Q: What surface does the nanobody cover on its target, bacterial shikimate kinase?

The target is MKREVKNMNIFLVGYRCSGKTSVGKTLARKLHRPFADADEELVRENNMSISDMVAQHGWDYFRQQERAVIRQLSSFDNYVIATGGGAILNPDNITDMKNSGFVVWLKATARTIRYRILLDKITETQRPALTDKGLLEEIEDLLAIRNPLYEKAMDMSVETDTPDADGICDIILKNFKTG

The starting nanobody is DVQLVESGGGLVQAGGSLRVSCAASGRTSSIFSMGWFRQAPGKEREFVAAIGGAGGNTYYADSVKGRFTISRDSAKNTVYLQMNSLKPEDTAVYYCAARRPGPFKYYDDPEGYDYWGQGTQVTVSS

Folding the sequences together gives this model.
Amino acid sequence: MKREVKNMNIFLVGYRCSGKTSVGKTLARKLHRPFADADEELVRENNMSISDMVAQHGWDYFRQQERAVIRQLSSFDNYVIATGGGAILNPDNITDMKNSGFVVWLKATARTIRYRILLDKITETQRPALTDKGLLEEIEDLLAIRNPLYEKAMDMSVETDTPDADGICDIILKNFKTG
Amino acid sequence: DVQLVESGGGLVQAGGSLRVSCAASGRTSSIFSMGWFRQAPGKEREFVAAIGGAGGNTYYADSVKGRFTISRDSAKNTVYLQMNSLKPEDTAVYYCAARRPGPFKYYDDPEGYDYWGQGTQVTVSS
Repeated sequence: MKREVKNMNIFLVGYRCSGKTSVGKTLARKLHRPFADADEELVRENNMSISDMVAQHGWDYFRQQERAVIRQLSSFDNYVIATGGGAILNPDNITDMKNSGFVVWLKATARTIRYRILLDKITETQRPALTDKGLLEEIEDLLAIRNPLYEKAMDMSVETDTPDADGICDIILKNFKTG
Repeated sequence: DVQLVESGGGLVQAGGSLRVSCAASGRTSSIFSMGWFRQAPGKEREFVAAIGGAGGNTYYADSVKGRFTISRDSAKNTVYLQMNSLKPEDTAVYYCAARRPGPFKYYDDPEGYDYWGQGTQVTVSS
């Protein structure tokens, strides 16, 4: 299938707190494109939080719903789409994203992700990990599993450890236009 | 630019059934989910039913649960509302609405919908 830059979506992949929402909104504004967040669409489609979805229906249900949302969003044109951190766990999602859009991996170090999680004041239910390994080690373990999948999915990557959404978007735009 | 056109309204006796439909045209690839609202004379527009885009999940106002069924034919960009066991209080203009992916609003919030039809009258006689 031939990709045409003018009609391509832009998918943002990466672990939680890697900057997908802030970069995605800024990128959409700069491109005059609409922005969608797949996790927000999941919440709306199911009329419950992701936490409640998993608690009430399990992870398999959540992943099936995520698969359905990403498939539909992939049929749209010219969107900037932020995806959940685990979206790349299903290879059909990777296939759909690569066939319908340009995939940008927003990378952040485990230390940066930990810092951002600890600073997240939006949800009172989020707290530092209380495991034997601590939060940093949990993030490192999950990144070791997921980073190869992000790399497989991506057309490019951008480090987001320095929080500069405009600068990050400029890098993306330069590479998106040149292919 | 999406246009929604409702059809199938009419006069029906209480206890009867009616099916209304809504056809979308224009840039229909921009539609994620669709729903039905209704407005009786002198009252505010109220939520009736919605159907999600991705999984086809359906939601209903309490006043219509068990009597109304929303369905969607994505190949034709058409949504249907099958209305059974109709009551005089169901008399209203029924409006089709469609939504793009975008800022979060719940399915029953009319401000969450980007496109609206002109409406179709349903009248239920006692």

A: It covers a largely helical patch, with polar residues such as Glu41, Arg44, Glu45 and Gln72 beside hydrophobic Leu73, Phe76 and Tyr79. Numbering runs sequentially along each chain, without an antibody scheme. All structures and binding effects here are computed, not measured.

Q: What does Pro101→Ala do in the binder's CDR3?

A: Pro101 rests against the target's Leu73, Phe76 and Tyr79, and its backbone hydrogen-bonds to Tyr79. Alanine is predicted to impair binding severely. No reliable pose emerges; the ring probably both fills this hydrophobic spot and shapes the loop.

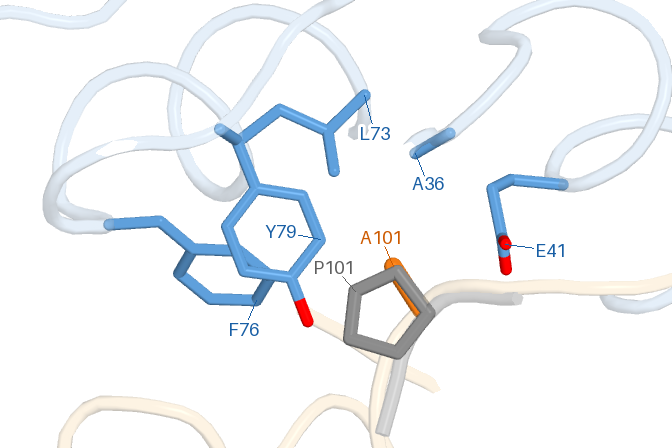
Pro101→Ala near Leu73, Phe76 and Tyr79, with the old side chain gray, the new one orange and target residues blue. Here and below, any dashes link polar atoms that lie close in one sampled model; only those that persist from model to model count as bonds in the text.

Q: And Pro101→Trp, against the same hydrophobic residues?

A: This too is predicted to impair binding greatly, leaving the placement uncertain. Extra hydrophobic area apparently cannot replace proline's compact shape.

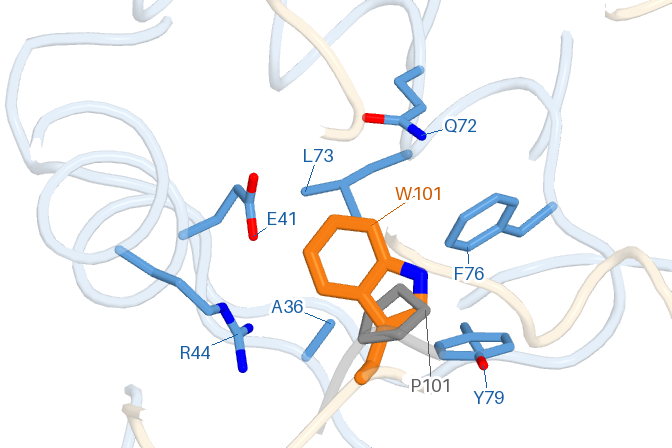
Pro101→Trp with the target's Leu73, Phe76 and Tyr79.

Q: What about Asn57→Asp in CDR2?

A: Asn57 hydrogen-bonds to the target's Asn46 and Glu45 backbone. The model predicts sharply impaired binding and finds no dependable pose. Aspartate cannot donate hydrogen bonds, and its negative charge may be unwelcome near Glu45.

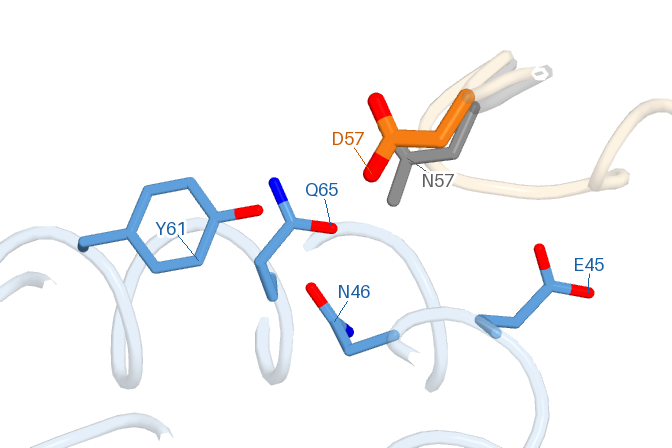
Asn57→Asp beside the target's Glu45, Asn46, Tyr61 and Gln65.

Q: How does Lys105→Trp fare in CDR3?

A: Lys105 hydrogen-bonds through its backbone to the target's Arg44. Predicted binding is badly impaired, with no trustworthy pose. A backbone contact alone doesn't explain this, though the bulky ring might disturb the loop.

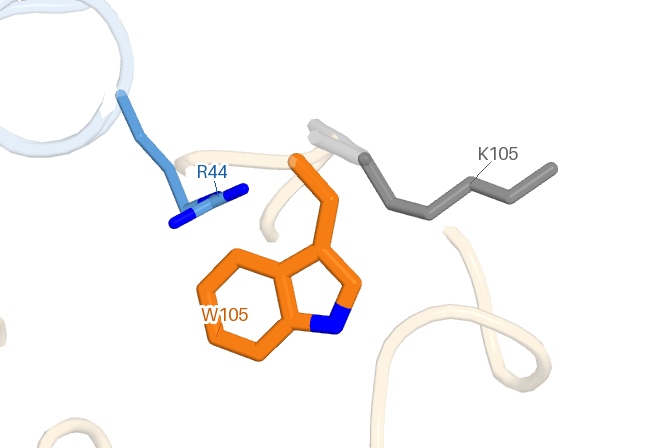
Lys105→Trp, overlaid on the earlier pose, near the target's Arg44.

Q: What follows from Tyr107→Arg, also in CDR3?

A: Tyr107 lies against the target's Asn47. Arginine is predicted to improve binding, and this variant becomes the current lead. It rests on the target's Arg44 and hydrogen-bonds to that residue's backbone, probably helped by its long reach. The binder also gains an Asn57 hydrogen bond to Gln65 and an Arg99 salt bridge to Glu45, while Ala54 loses its backbone bond to Glu45.

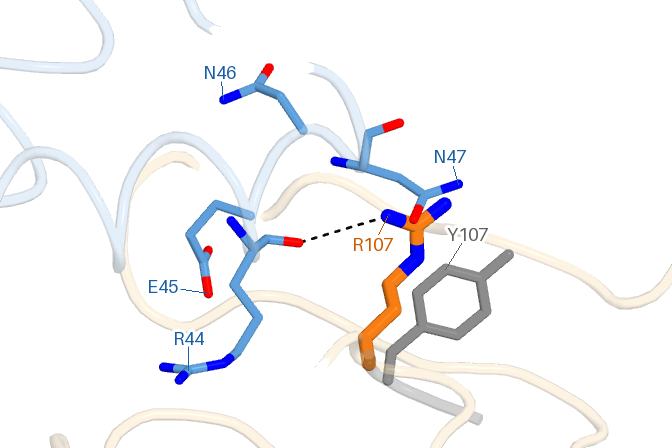
Tyr107→Arg with the target's Arg44, Glu45 and Asn47.

Q: And its neighbor, with Tyr106→Gly?

A: Tyr106 only grazes the target's Arg44 and Asn47. The change is predicted to impair binding heavily, and no convincing pose forms. Such light contacts don't account for that; perhaps the ring supports CDR3 and glycine loosens it.

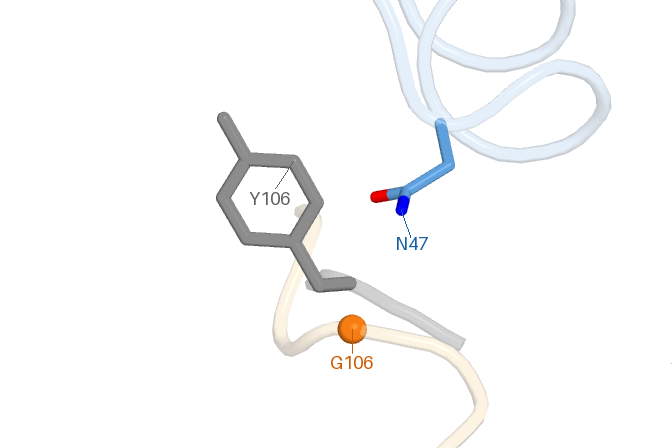
Tyr106→Gly near the target's Asn47.

Q: What does Pro101→Tyr do?

A: Proline still sits on the target's Leu73, Phe76 and Tyr79. Tyrosine is predicted to impair binding greatly, again without a reliable pose. With small and large replacements faring alike, proline's backbone constraint is a likely explanation.

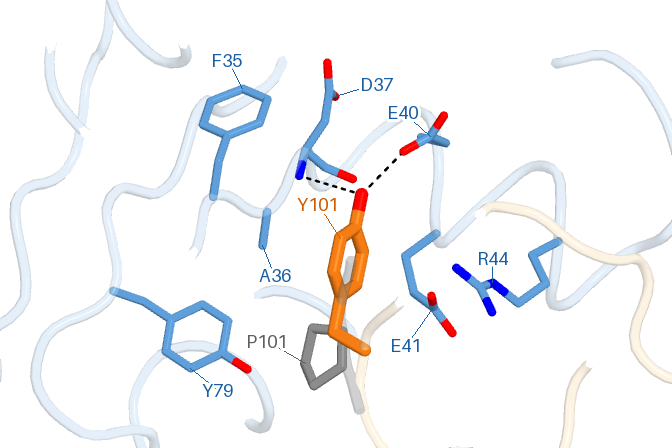
Pro101→Tyr among the target's Phe35, Glu41, Arg44 and Tyr79.

Q: What about Arg107→Ile?

A: Arg107 lies along the target's Arg44 and bonds to its backbone. Relative to the current lead, predicted binding is impaired. Isoleucine hardly reaches Arg44, and although the binder's Ala54 regains its bond to Glu45, the position seems to prefer a long hydrogen-bond donor.

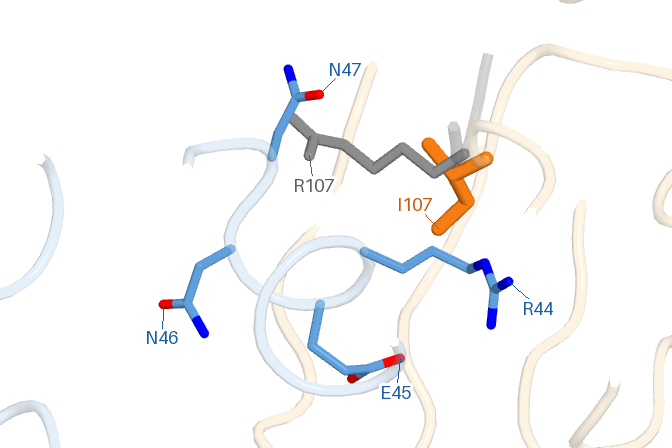
Arg107→Ile beside the target's Arg44 and Glu45.

Q: How does Phe32→Leu play out in CDR1?

A: Phe32 contacts the target's Glu45, Gln72, Leu73 and Phe76, with a backbone hydrogen bond to Gln72. The prediction is strongly impaired binding. Leucine keeps the Gln72 and Phe76 contacts and meets Glu41, but no longer packs against Glu45 or Leu73. The binder's Tyr59 also loses Asn47, and Gly102 its backbone bond to Glu41. A broad ring probably seats the nanobody better.

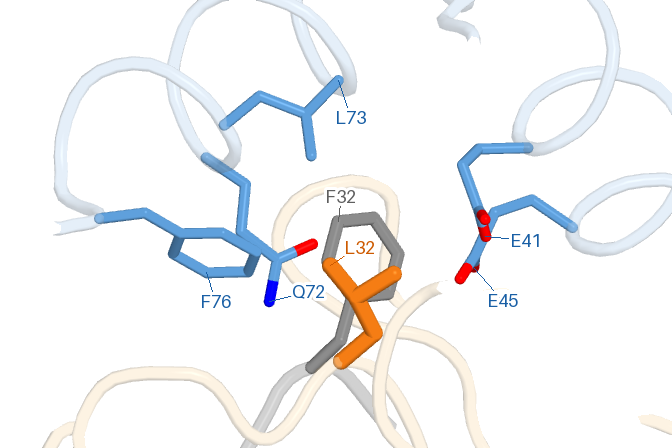
Phe32→Leu with the target's Glu45, Gln72, Leu73 and Phe76.

Q: And Arg99→Tyr in CDR3?

A: Arg99 forms salt bridges with the target's Glu41 and Glu45, but also presses against the like-charged Arg44. Tyrosine is predicted to improve binding and joins Arg107 in the current lead. It packs against Arg44 and hydrogen-bonds to Glu45, which the binder's Arg107 now touches too. Keeping the packing without the repulsion plausibly outweighs the lost salt bridges.

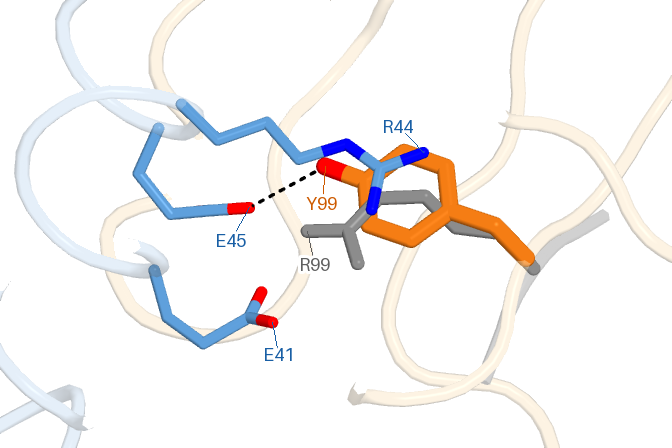
Arg99→Tyr among the target's Glu41, Arg44 and Glu45.

Q: What happens with Gly52→Pro in CDR2?

A: Gly52 just brushes the target's Glu45. Proline is predicted to impair binding severely, with no settled pose. It may force a backbone shape this loop cannot accommodate.

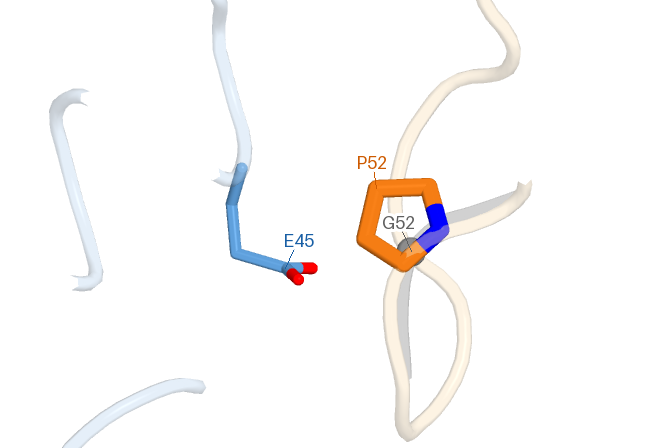
Gly52→Pro, overlaid on the earlier pose, near the target's Glu45.

Q: And Gly52→Arg, at that same light contact with Glu45?

A: Again predicted binding is greatly impaired and the pose uncertain. Despite the opposite charge nearby, both results suggest little room for a side chain.

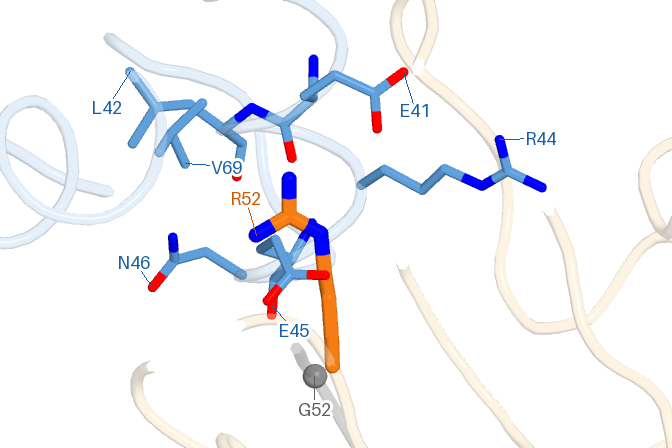
Gly52→Arg, overlaid on the earlier pose, with the target's Glu41, Glu45 and Val69.

Q: What does Tyr99→Gln do?

A: Tyr99 rests on the target's Arg44 and bonds to Glu45. Glutamine is predicted to impair binding by a wide margin. It scarcely meets Arg44 and drops the hydrogen bond, though the binder's Gly55 and Asn57 gain contacts with Glu45. Neutrality alone thus seems insufficient; tyrosine's ring and hydroxyl probably matter.

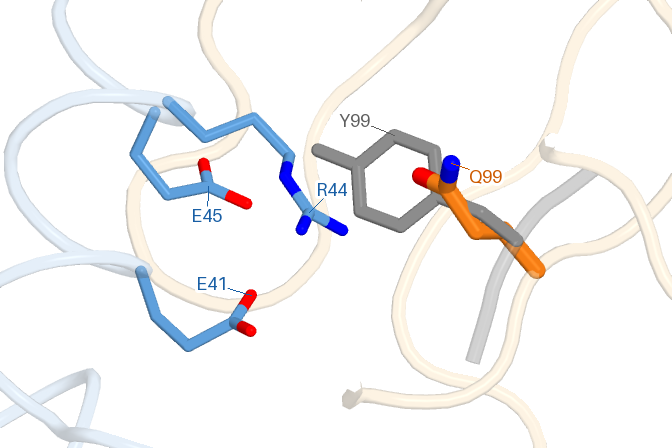
Tyr99→Gln with the target's Glu41, Arg44 and Glu45.

Q: How about Gly53→Ser in CDR2?

A: The Gly53 backbone hydrogen-bonds to the target's Glu45. Predicted binding is essentially unchanged, so the current lead keeps glycine. Serine retains that bond and adds one to Gln72, but the binder's Ala54 loses its own to Gln72, perhaps an even trade.

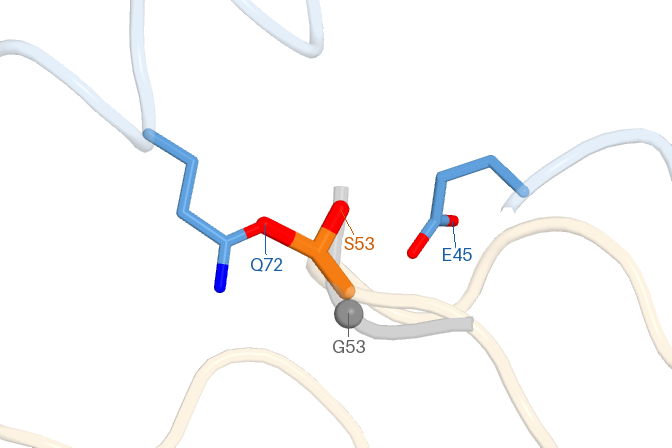
Gly53→Ser beside the target's Glu45 and Gln72.

Q: And Ser33→Thr in CDR1?

A: Ser33 makes only faint contact with the target's Glu45. Threonine is predicted to impair binding drastically, and no credible pose appears. The contacts offer no explanation, though the extra methyl might crowd neighboring loops.

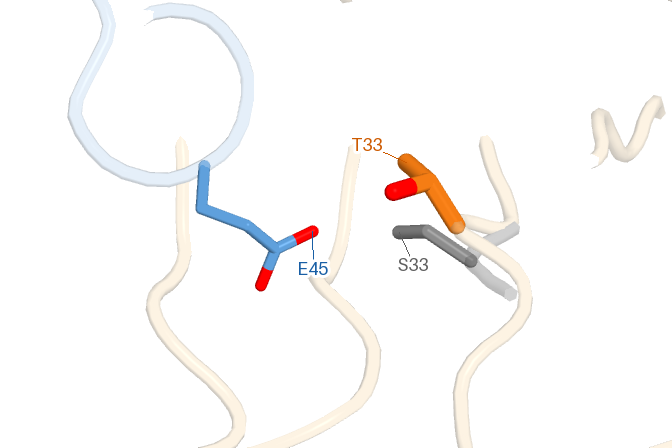
Ser33→Thr, overlaid on the earlier pose, near the target's Glu45.

Q: What comes of Gly53→Asn?

A: Gly53 still has its backbone bond to the target's Glu45. Predicted binding stays about level, and glycine remains. Asparagine gives up that bond and leans on Gln72, while the binder's Ala54 again loses its bond to Gln72. The new packing may compensate.

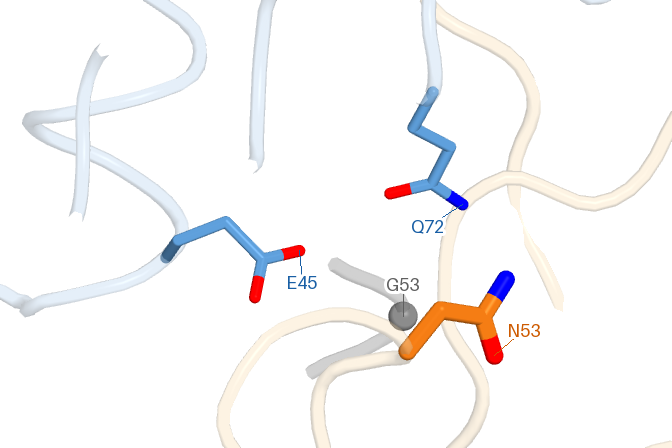
Gly53→Asn with the target's Glu45 and Gln72.

Q: What about Tyr59→Phe in CDR2?

A: Tyr59 lies across the target's Glu45, Asn46 and Asn47, hydrogen-bonding to the Glu45 and Asn46 backbone. Removing its hydroxyl is predicted to improve binding, making this variant the current lead. Phenylalanine keeps the packing without those bonds, and the binder's Lys105 loses its backbone bond to Arg44. The contacts don't explain the gain; possibly the hydroxyl's bonds did not repay the cost of shedding water.

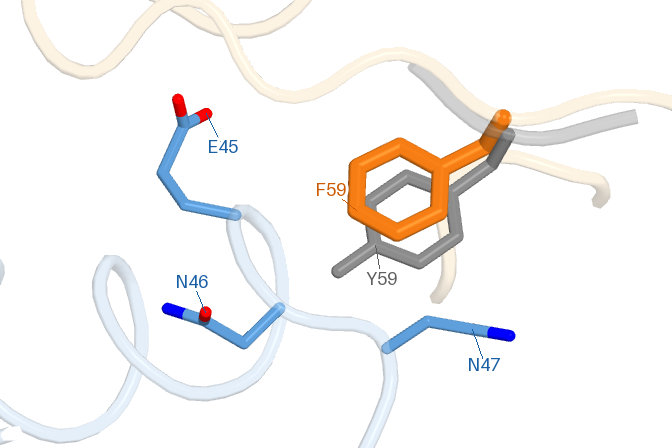
Tyr59→Phe against the target's Glu45, Asn46 and Asn47.

Q: Which design comes out best overall?

A: The one combining Tyr107→Arg, Arg99→Tyr and Tyr59→Phe. It is predicted to improve binding greatly over the start, and its interface is modelled with confidence.

Its sequence is DVQLVESGGGLVQAGGSLRVSCAASGRTSSIFSMGWFRQAPGKEREFVAAIGGAGGNTFYADSVKGRFTISRDSAKNTVYLQMNSLKPEDTAVYYCAAYRPGPFKYRDDPEGYDYWGQGTQVTVSS

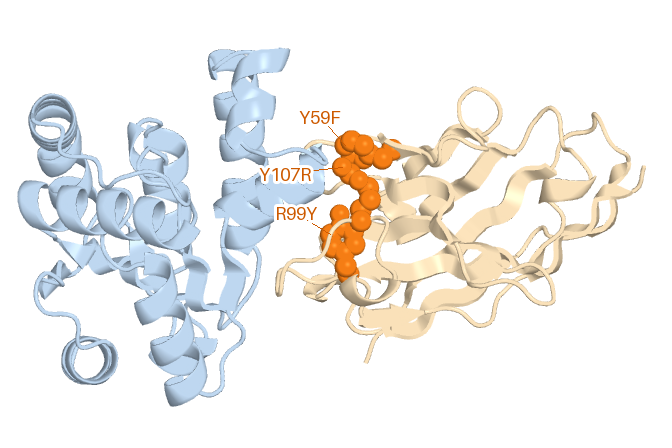
The final complex, with the target pale blue, the binder pale orange and the side chains that differ from the start as orange spheres.

Q: So what does this target want from a binder?

A: The predictions favor the binder's Phe32 and Pro101 against the hydrophobic patch around Leu73 and Phe76. Around the target's Arg44 and Glu45, they favor a neutral, hydrogen-bonding ring at binder position 99 and a long donor, arginine, at 107. Position 59 suits a plain aromatic ring across Glu45 to Asn47, and 57 a neutral amide bonding to Glu45, Asn46, Tyr61 and Gln65. The binder's Phe104 also covers Glu40, Val43 and Arg44, but no variant tests it.

Binder position 53 tolerates serine or asparagine. The predictions argue against replacing Pro101, shrinking Phe32 or Tyr106, enlarging Gly52 or Ser33, or placing aspartate at 57, glutamine at 99, tryptophan at 105 or isoleucine at 107.